# Mutational analysis of a helical minibinder against an MmcQ/YjbR family protein

The site on this MmcQ/YjbR family DNA-binding protein from Chloroflexota posed a mixed chemical problem. Its helices placed nonpolar side chains among numerous acidic ones, so a binder had to cover greasy surface without stranding charged groups away from water. Every structure and every verdict on binding here came from computation, not experiment.

Target sequence: MPESPRPTPRKKATPKPPTDPFERARLLCLAFPEVIERPSHGEPAFFVKGKLFVTFSVDHHHDGEEALWIKAAPGVQEMLIDDDPEHYYRPPYVGPSGGVAARMNRKAIPWEDIEALIRDAWMLAAPKRLVATLPPPDD

Starting binder, 68 residues: NIKLLKVLIRIYQIVIYFMRKFNPKYLMIAYYKIMERQLKKFMSDEEAKKFIKSVKKYLKKKFKEKKQ

A model of the two together, with the target as the first chain:
């Protein structure tokens, strides 16, 4: 009879993402299979099976920005910059091969898009057999 | 409209890249989202979704033809 207490709302709020955008991006990168974080040219970088897919630019001596440098397919960099030049630009080194920079030192960081871009960067870098272990995207 | 043409050219550029490289079953989610958002600037949500669905279908067809 004292068995009808209503459930406590012990879990009302989901955990918030980190407030530091680079820490948030780190968690997003590390969530994918077989990702290793190690330095590249003195900055944190993320690899899958030896292939780089995201670099942090936390030291703005490189290009004067604080950003993620994200591996992207040809044409995607230009499309992002045209769509949102406030948040996206062409970085040095990886920019000529199509990589895109996403600024971390701006208001209203477009996290939904950046999360998807990180996923796609991982898929570009990973071997096809490893990509096949992820569930297919909804259609 | 010059802006729409620019978007379509970039979509085809990405499509050509993927025809050469990837199984479209695992095609990049962000790229379809970005393409769709760009198209929505010029057409209805339904029209943009239908266009992207056509792109996905085309890529699946072309990938099968290359597999023999």
């Amino acid at each position: 009879m004292p068995e009808s207490p209503r459930p406590t709302p012990r879990k009302k709020a989901t955990p918030k993402p980190p407030t530091d955008p680079f820490e948030r991006a780190r968690l997003l990168c590390l969530a994918f299979p077989e990702v290793i974080e190690r330095p590249s040219h003195g900055e944190p970088a993320f690899f899958v099976k030896g292939k780089l897919f995201v670099t942090f630019s936390v030291d703005h001596h490189h290009d004067g920005e604080e950003a993620l440098w994200i591996k992207a397919a040809p044409g995607v960099q230009e499309m992002l910059i045209d769509d949102d030049p406030e948040h996206y630009y062409r970085p040095p080194y990886v920019g000529p091969s199509g990589g895109v920079a996403a600024r971390m030192n701006r208001k209203a960081i477009p996290w939904e898009d950046i999360e998807a871009l990180i996923r796609d960067a991982w898929m570009l870098a990973a071997p096809k057999r490893l990509v096949a272990t992820l569930p297919p995207p909804d259609d | 409209n010059i802006k729409l043409l620019k978007v379509l050219i970039r979509i085809y550029q990405i499509v050509i890249y993927f025809m050469r490289k990837f199984n479209p079953k695992y095609l990049m989610i962000a790229y379809y989202k970005i393409m769709e958002r760009q198209l929505k600037k010029f057409m209805s949500d339904e029209e943009a979704k239908k266009f992207i669905k056509s792109v996905k279908k085309y890529l699946k067809k072309k990938f099968k033809e290359k597999k023999q």

In the starting model, binder helix 1 lay along target Ala73 to Met79 and reached Leu124, while helix 2 faced target Met79, Asp83 and the stretch from Glu112 to Asp120. Each mutant was built from and compared with the best design so far, called the reference.

## 1. F18T and A30G

Together, F18T and A30G were predicted to be beneficial. Binder Phe18 had touched target Ala73 and Leu124, whereas Thr18 made no stable contact. Gly30 gave up alanine's contacts with target Ala116 and Leu117 but kept the backbone hydrogen bond to Asp120. Lost contacts did not explain the gain, although smaller side chains may have eased crowding. Both mutations entered the reference.

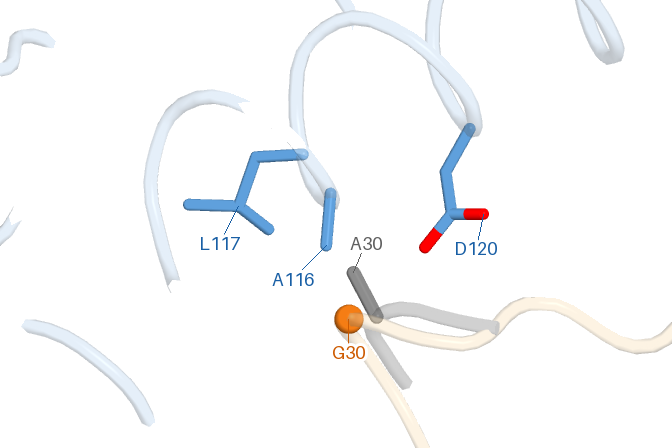
A30G near target Ala116, Leu117 and Asp120, with the old side chain gray, the new one orange and target residues blue. Here and below, any dashes link polar atoms that lie close in one sampled model; a bond that most other predictions lack is treated as absent in the text.

## 2. R10Q and Y32R

The prediction for R10Q with Y32R was beneficial. Binder Gln10 replaced arginine's salt bridge to target Asp82 with a hydrogen bond to Glu78 and stayed against Met79. Binder Arg32 grazed target Asp139, where tyrosine had lacked a steady partner. A cation plausibly suited that acidic tail, but the two effects could not be separated. Both were kept.

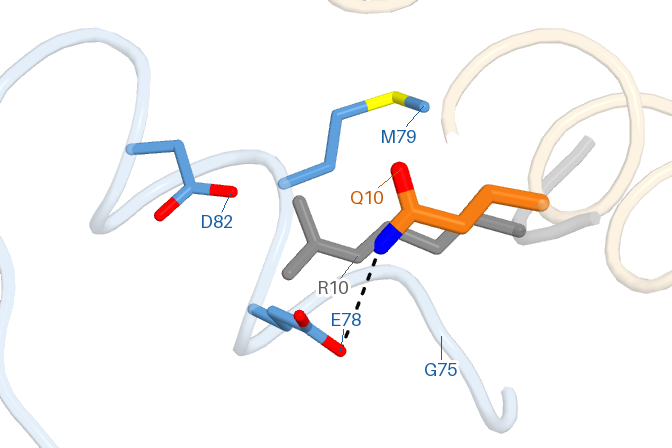
R10Q beside target Gly75, Glu78, Met79 and Asp82.

## 3. Y31R

Y31R was predicted to be strongly deleterious. Binder Tyr31 had rested against target Ala73, Val76, Leu117 and Asp120, hydrogen-bonding to the Ala73 backbone and, through its own backbone, to Asp120. The mutant could not be placed reliably on the target. A flexible, charged chain was probably a poor substitute for a ring in this largely nonpolar pocket, and Tyr31 stayed.

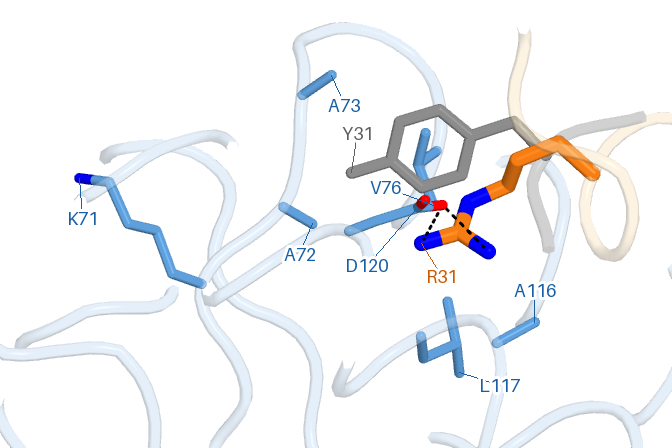
Y31R among target Ala73, Val76, Leu117 and Asp120.

## 4. Y26N and M28Q

Combining Y26N and M28Q in the binder's loop was predicted to be deleterious. Asn26 lost tyrosine's contacts with target Met123 and Pro136, and Gln28 touched Pro137 in place of Asp120, Met123 and Leu124. Binder Ile29 also lost its backbone hydrogen bond to target Asp120. Polar amides likely covered this hydrophobic patch poorly. Neither was retained.

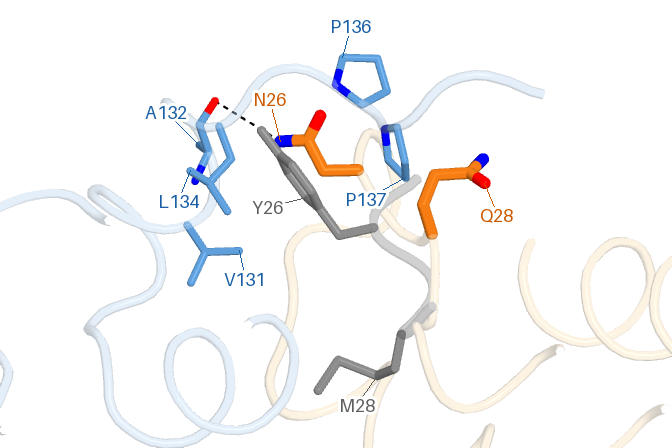
M28Q and Y26N near target Leu134, Pro136 and Pro137, with the old binder superimposed on the new pose.

## 5. K33M and Q38F

K33M with Q38F gave a strongly deleterious prediction. Binder Lys33 had formed a salt bridge with target Glu112, while Gln38 had touched Met79 and hydrogen-bonded to Asp83. No dependable binding arrangement emerged for the mutant, which was discarded. The lost charge, the bulky ring or both may have been responsible.

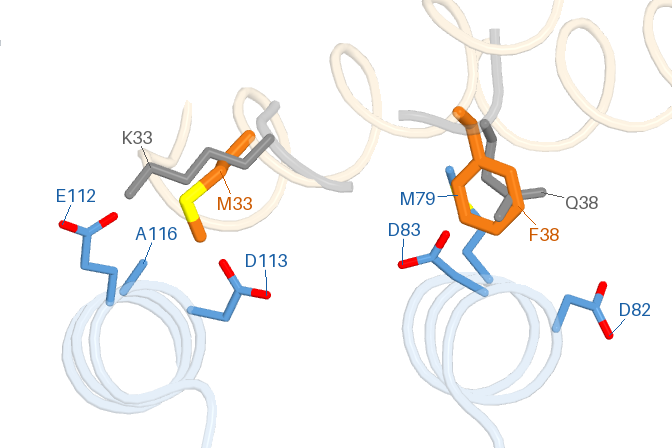
Q38F and K33M with target Met79, Asp83 and Glu112.

## 6. Y31V

On its own, Y31V was predicted to be strongly deleterious. Binder Val31 still touched target Val76 and kept the backbone hydrogen bond to Asp120, but reached neither Ala73 nor Leu117. Hydrophobicity alone seemed insufficient without tyrosine's length and hydroxyl. The reference stood.

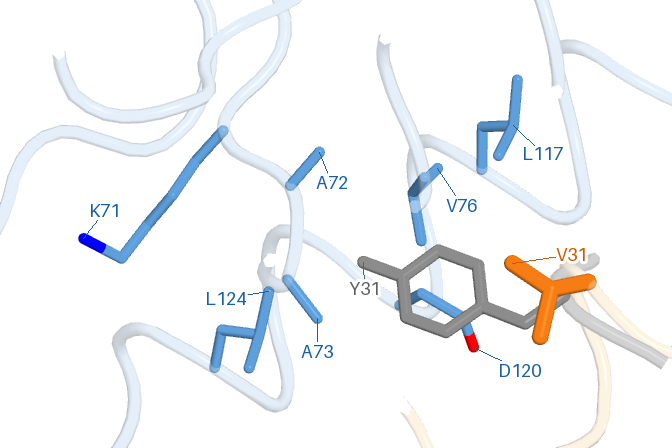
Y31V near target Ala73, Val76, Leu117 and Asp120.

## 7. Q38I

Q38I was predicted to be beneficial. Binder Ile38 lay against target Met79 and Asp83, giving up glutamine's hydrogen bond to the latter. A compact aliphatic group may have complemented the methionine better. Other contacts moved too: binder Gln10 switched its hydrogen bond from target Glu78 to Asp82, binder Lys21 gained a backbone hydrogen bond to target Lys128, and binder Ile29 lost its own to target Asp120. This mutant became the reference.

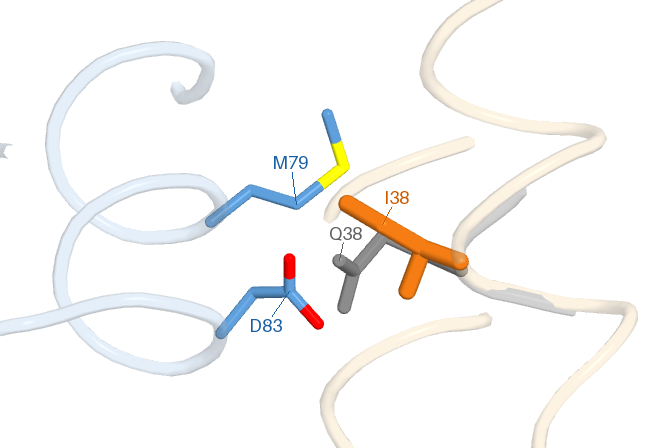
Q38I beside target Met79 and Asp83, with the old binder overlaid on the new pose.

## 8. F22D and I34D

Introducing F22D and I34D was predicted to be strongly deleterious. Binder Phe22 had covered target Met123 and Leu124, and binder Ile34 had met target Asp113, Ala116 and Leu117. The binder shifted, leaving Asp22 without a lasting contact and Asp34 against target Leu80. Carboxylates were probably costly on nonpolar patches of an already acidic surface. Both were dropped.

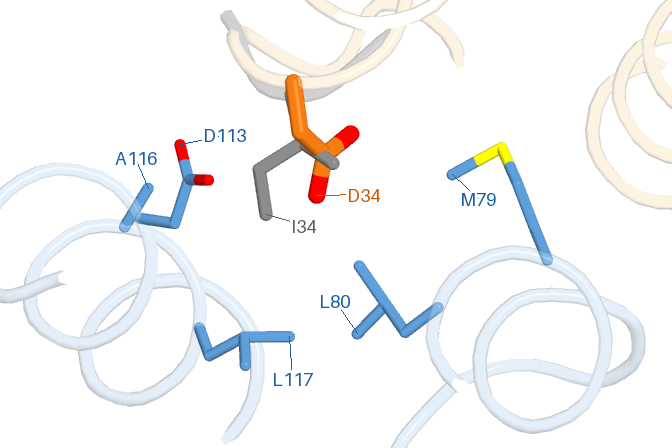
I34D among target Leu80, Asp113, Ala116 and Leu117.

## 9. Y31I and I38V

For Y31I with I38V, the predicted effect was strongly deleterious. Binder Ile31 touched target Val76 and Met79 but lost Leu117 and the hydrogen bond to Ala73. Binder Val38 kept target Asp83 but not Met79. The earlier single mutants at position 31 made loss of tyrosine the likelier cause. The pair was rejected.

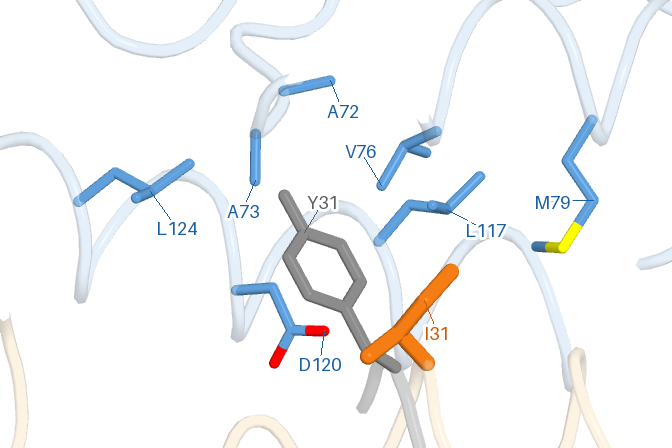
Y31I with target Ala73, Val76, Met79 and Leu117.

## 10. K6N and I38M

The mutant carrying K6N and I38M was predicted to be strongly deleterious. Binder Asn6 lost lysine's salt bridge to target Asp82, and binder Met38 touched target Met79 but no longer Asp83. Binder Gln10 and Ile14 also lost their respective links to target Asp82 and Met79. Helix 1 may have been seated less well, though neither mutation could be singled out. Neither was kept.

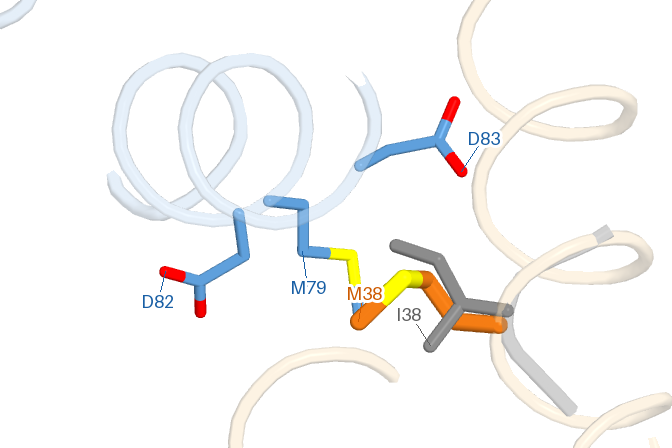
I38M near target Met79, Asp82 and Asp83, with the old binder aligned to the new pose.

## 11. K6A and F22V

K6A with F22V was predicted to be neutral. Binder Ala6 made no salt bridge to target Asp82, and binder Val22 only brushed target Leu124. New contacts between binder Tyr26 and target Leu134 may have compensated. The Lys6 bridge thus appeared dispensable here, so its loss alone was unlikely to explain the preceding result. The reference was unchanged.

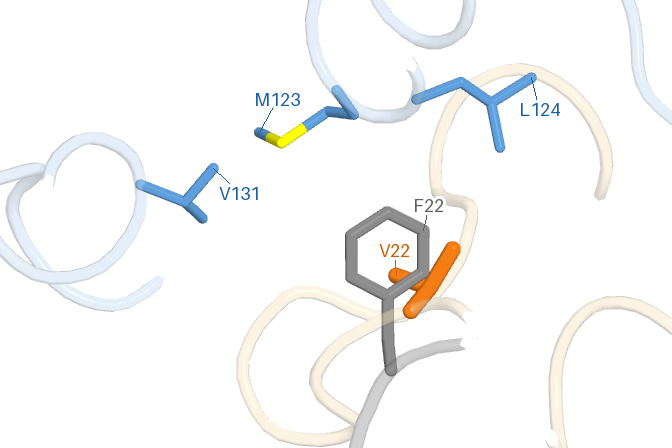
F22V beside target Met123, Leu124 and Val131.

## 12. K62E

The charge reversal K62E was neutral in the prediction. Neither lysine nor glutamate at this position in binder helix 3 made persistent contact with the target, which probably explained the indifference. It was not adopted.

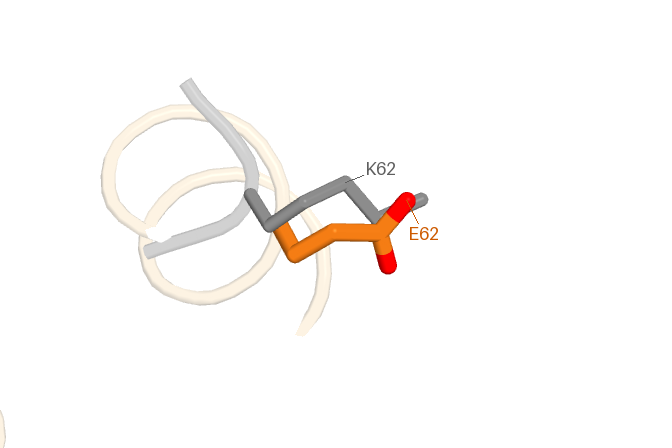
K62E, with no target residue close enough to be drawn.

## 13. I34V and K41A

Pairing I34V with K41A was predicted to be strongly deleterious. Binder Val34 retained target Asp113 and Leu117 but lost Ala116, while binder Ala41 abolished the salt bridge to target Asp83. Looser packing, the missing ion pair or both could have accounted for the decline. Both mutations were set aside.

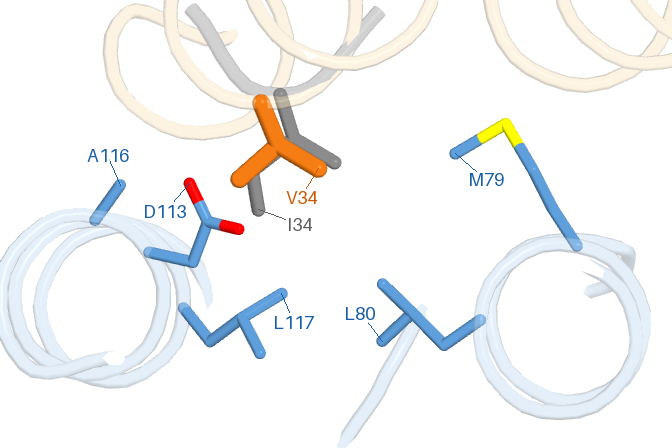
I34V near target Asp113, Ala116 and Leu117.

## 14. K21V and I38V

A neutral effect was predicted for K21V with I38V. Binder Val21 lost lysine's contact with target Leu124 but preserved the backbone hydrogen bond to Lys128. Binder Val38 this time touched both target Met79 and Asp83. Its apparent tolerance further implicated Y31I in mutant 9. The reference remained in place.

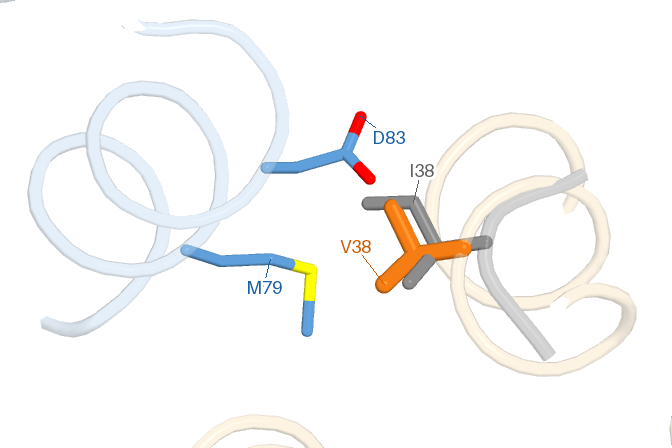
I38V against target Met79 and Asp83.

## 15. Y31S and R32Y

Y31S and R32Y were jointly predicted to be strongly deleterious. Binder Ser31 hydrogen-bonded to target Asp120 through both side chain and backbone but left Ala73, Val76 and Leu117 untouched. Binder Tyr32 lost the salt bridge that arginine had by then formed with target Asp139. The vacated pocket fitted the other results at position 31, although the lost bridge may have contributed. Neither was carried forward.

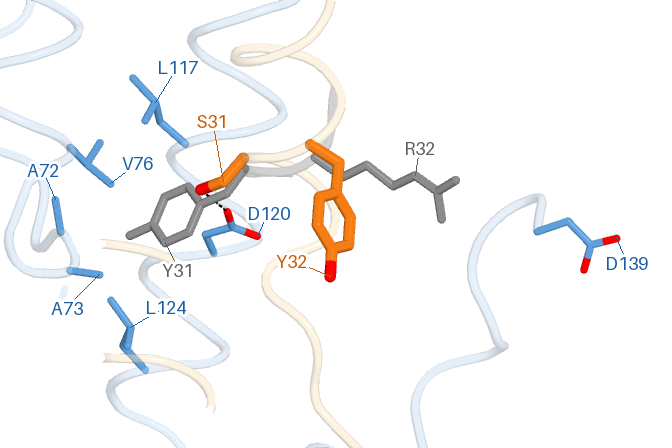
Y31S and R32Y with target Ala73, Val76, Asp120 and Asp139.

## 16. I29P and E36R

I29P with E36R was predicted to be beneficial. Binder Pro29 kept isoleucine's contacts with target Arg119 and Pro137 and added Met123. Proline often suits the start of a helix, and its missing amide hydrogen probably cost little because Ile29 no longer hydrogen-bonded to target Asp120. Binder position 36 had no steady partner before or after, though arginine may have favored the acidic target at longer range. Both were accepted, their separate contributions unresolved.

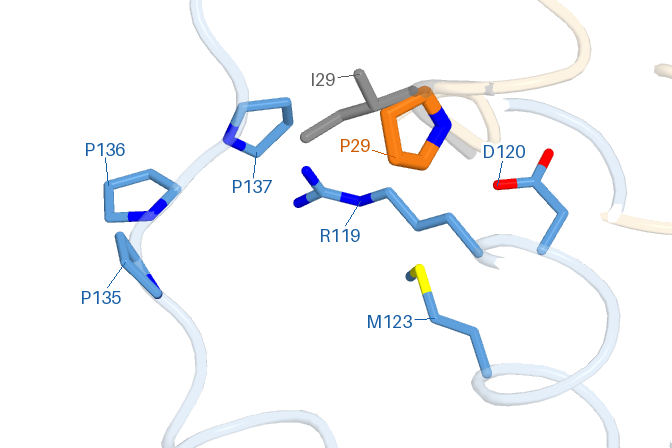
I29P among target Arg119, Asp120, Met123 and Pro137.

## What the target favored

Mutant 16 was the best design overall, combining R10Q, F18T, I29P, A30G, Y32R, E36R and Q38I. Its interface was modelled with confidence and predicted to be far better than the starting one.

Final binder: NIKLLKVLIQIYQIVIYTMRKFNPKYLMPGYRKIMRRILKKFMSDEEAKKFIKSVKKYLKKKFKEKKQ

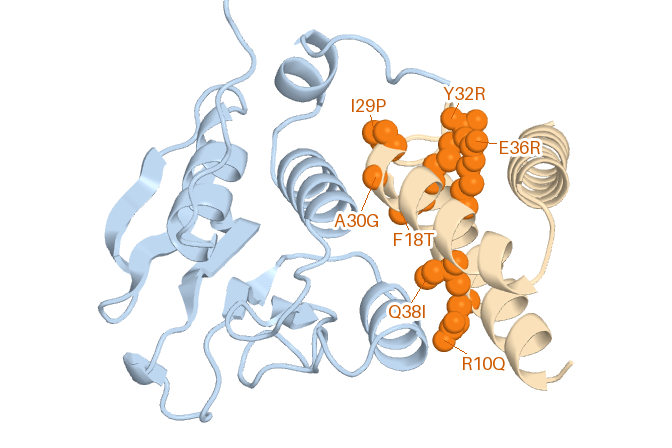
The final complex, with the target pale blue, the binder pale orange and side chains that differ from the start as orange spheres.

The predictions most clearly favored tyrosine at binder position 31, spanning target Val76 and Leu117 and hydrogen-bonding to the Ala73 backbone. Beside it, the backbones of binder Gly30 and Tyr31 engaged target Asp120. A branched aliphatic residue suited binder position 38 at target Met79, with isoleucine beneficial and valine apparently tolerated. Binder Ile14, Tyr17 and Met35 also covered this region but went untested.

Evidence from paired mutations further favored isoleucine at binder position 34 and nonpolar residues at 22, 28 and 29 around target Met123 and Leu124. Around the edge, binder Arg32, Arg37 and Lys41 supplied positive partners for target Asp139, Asp113 and Asp83. The predictions argued against replacing Tyr31 and, less conclusively, against polar or acidic groups on the hydrophobic patches, longer side chains at position 38, and trimming Ile34 together with Lys41.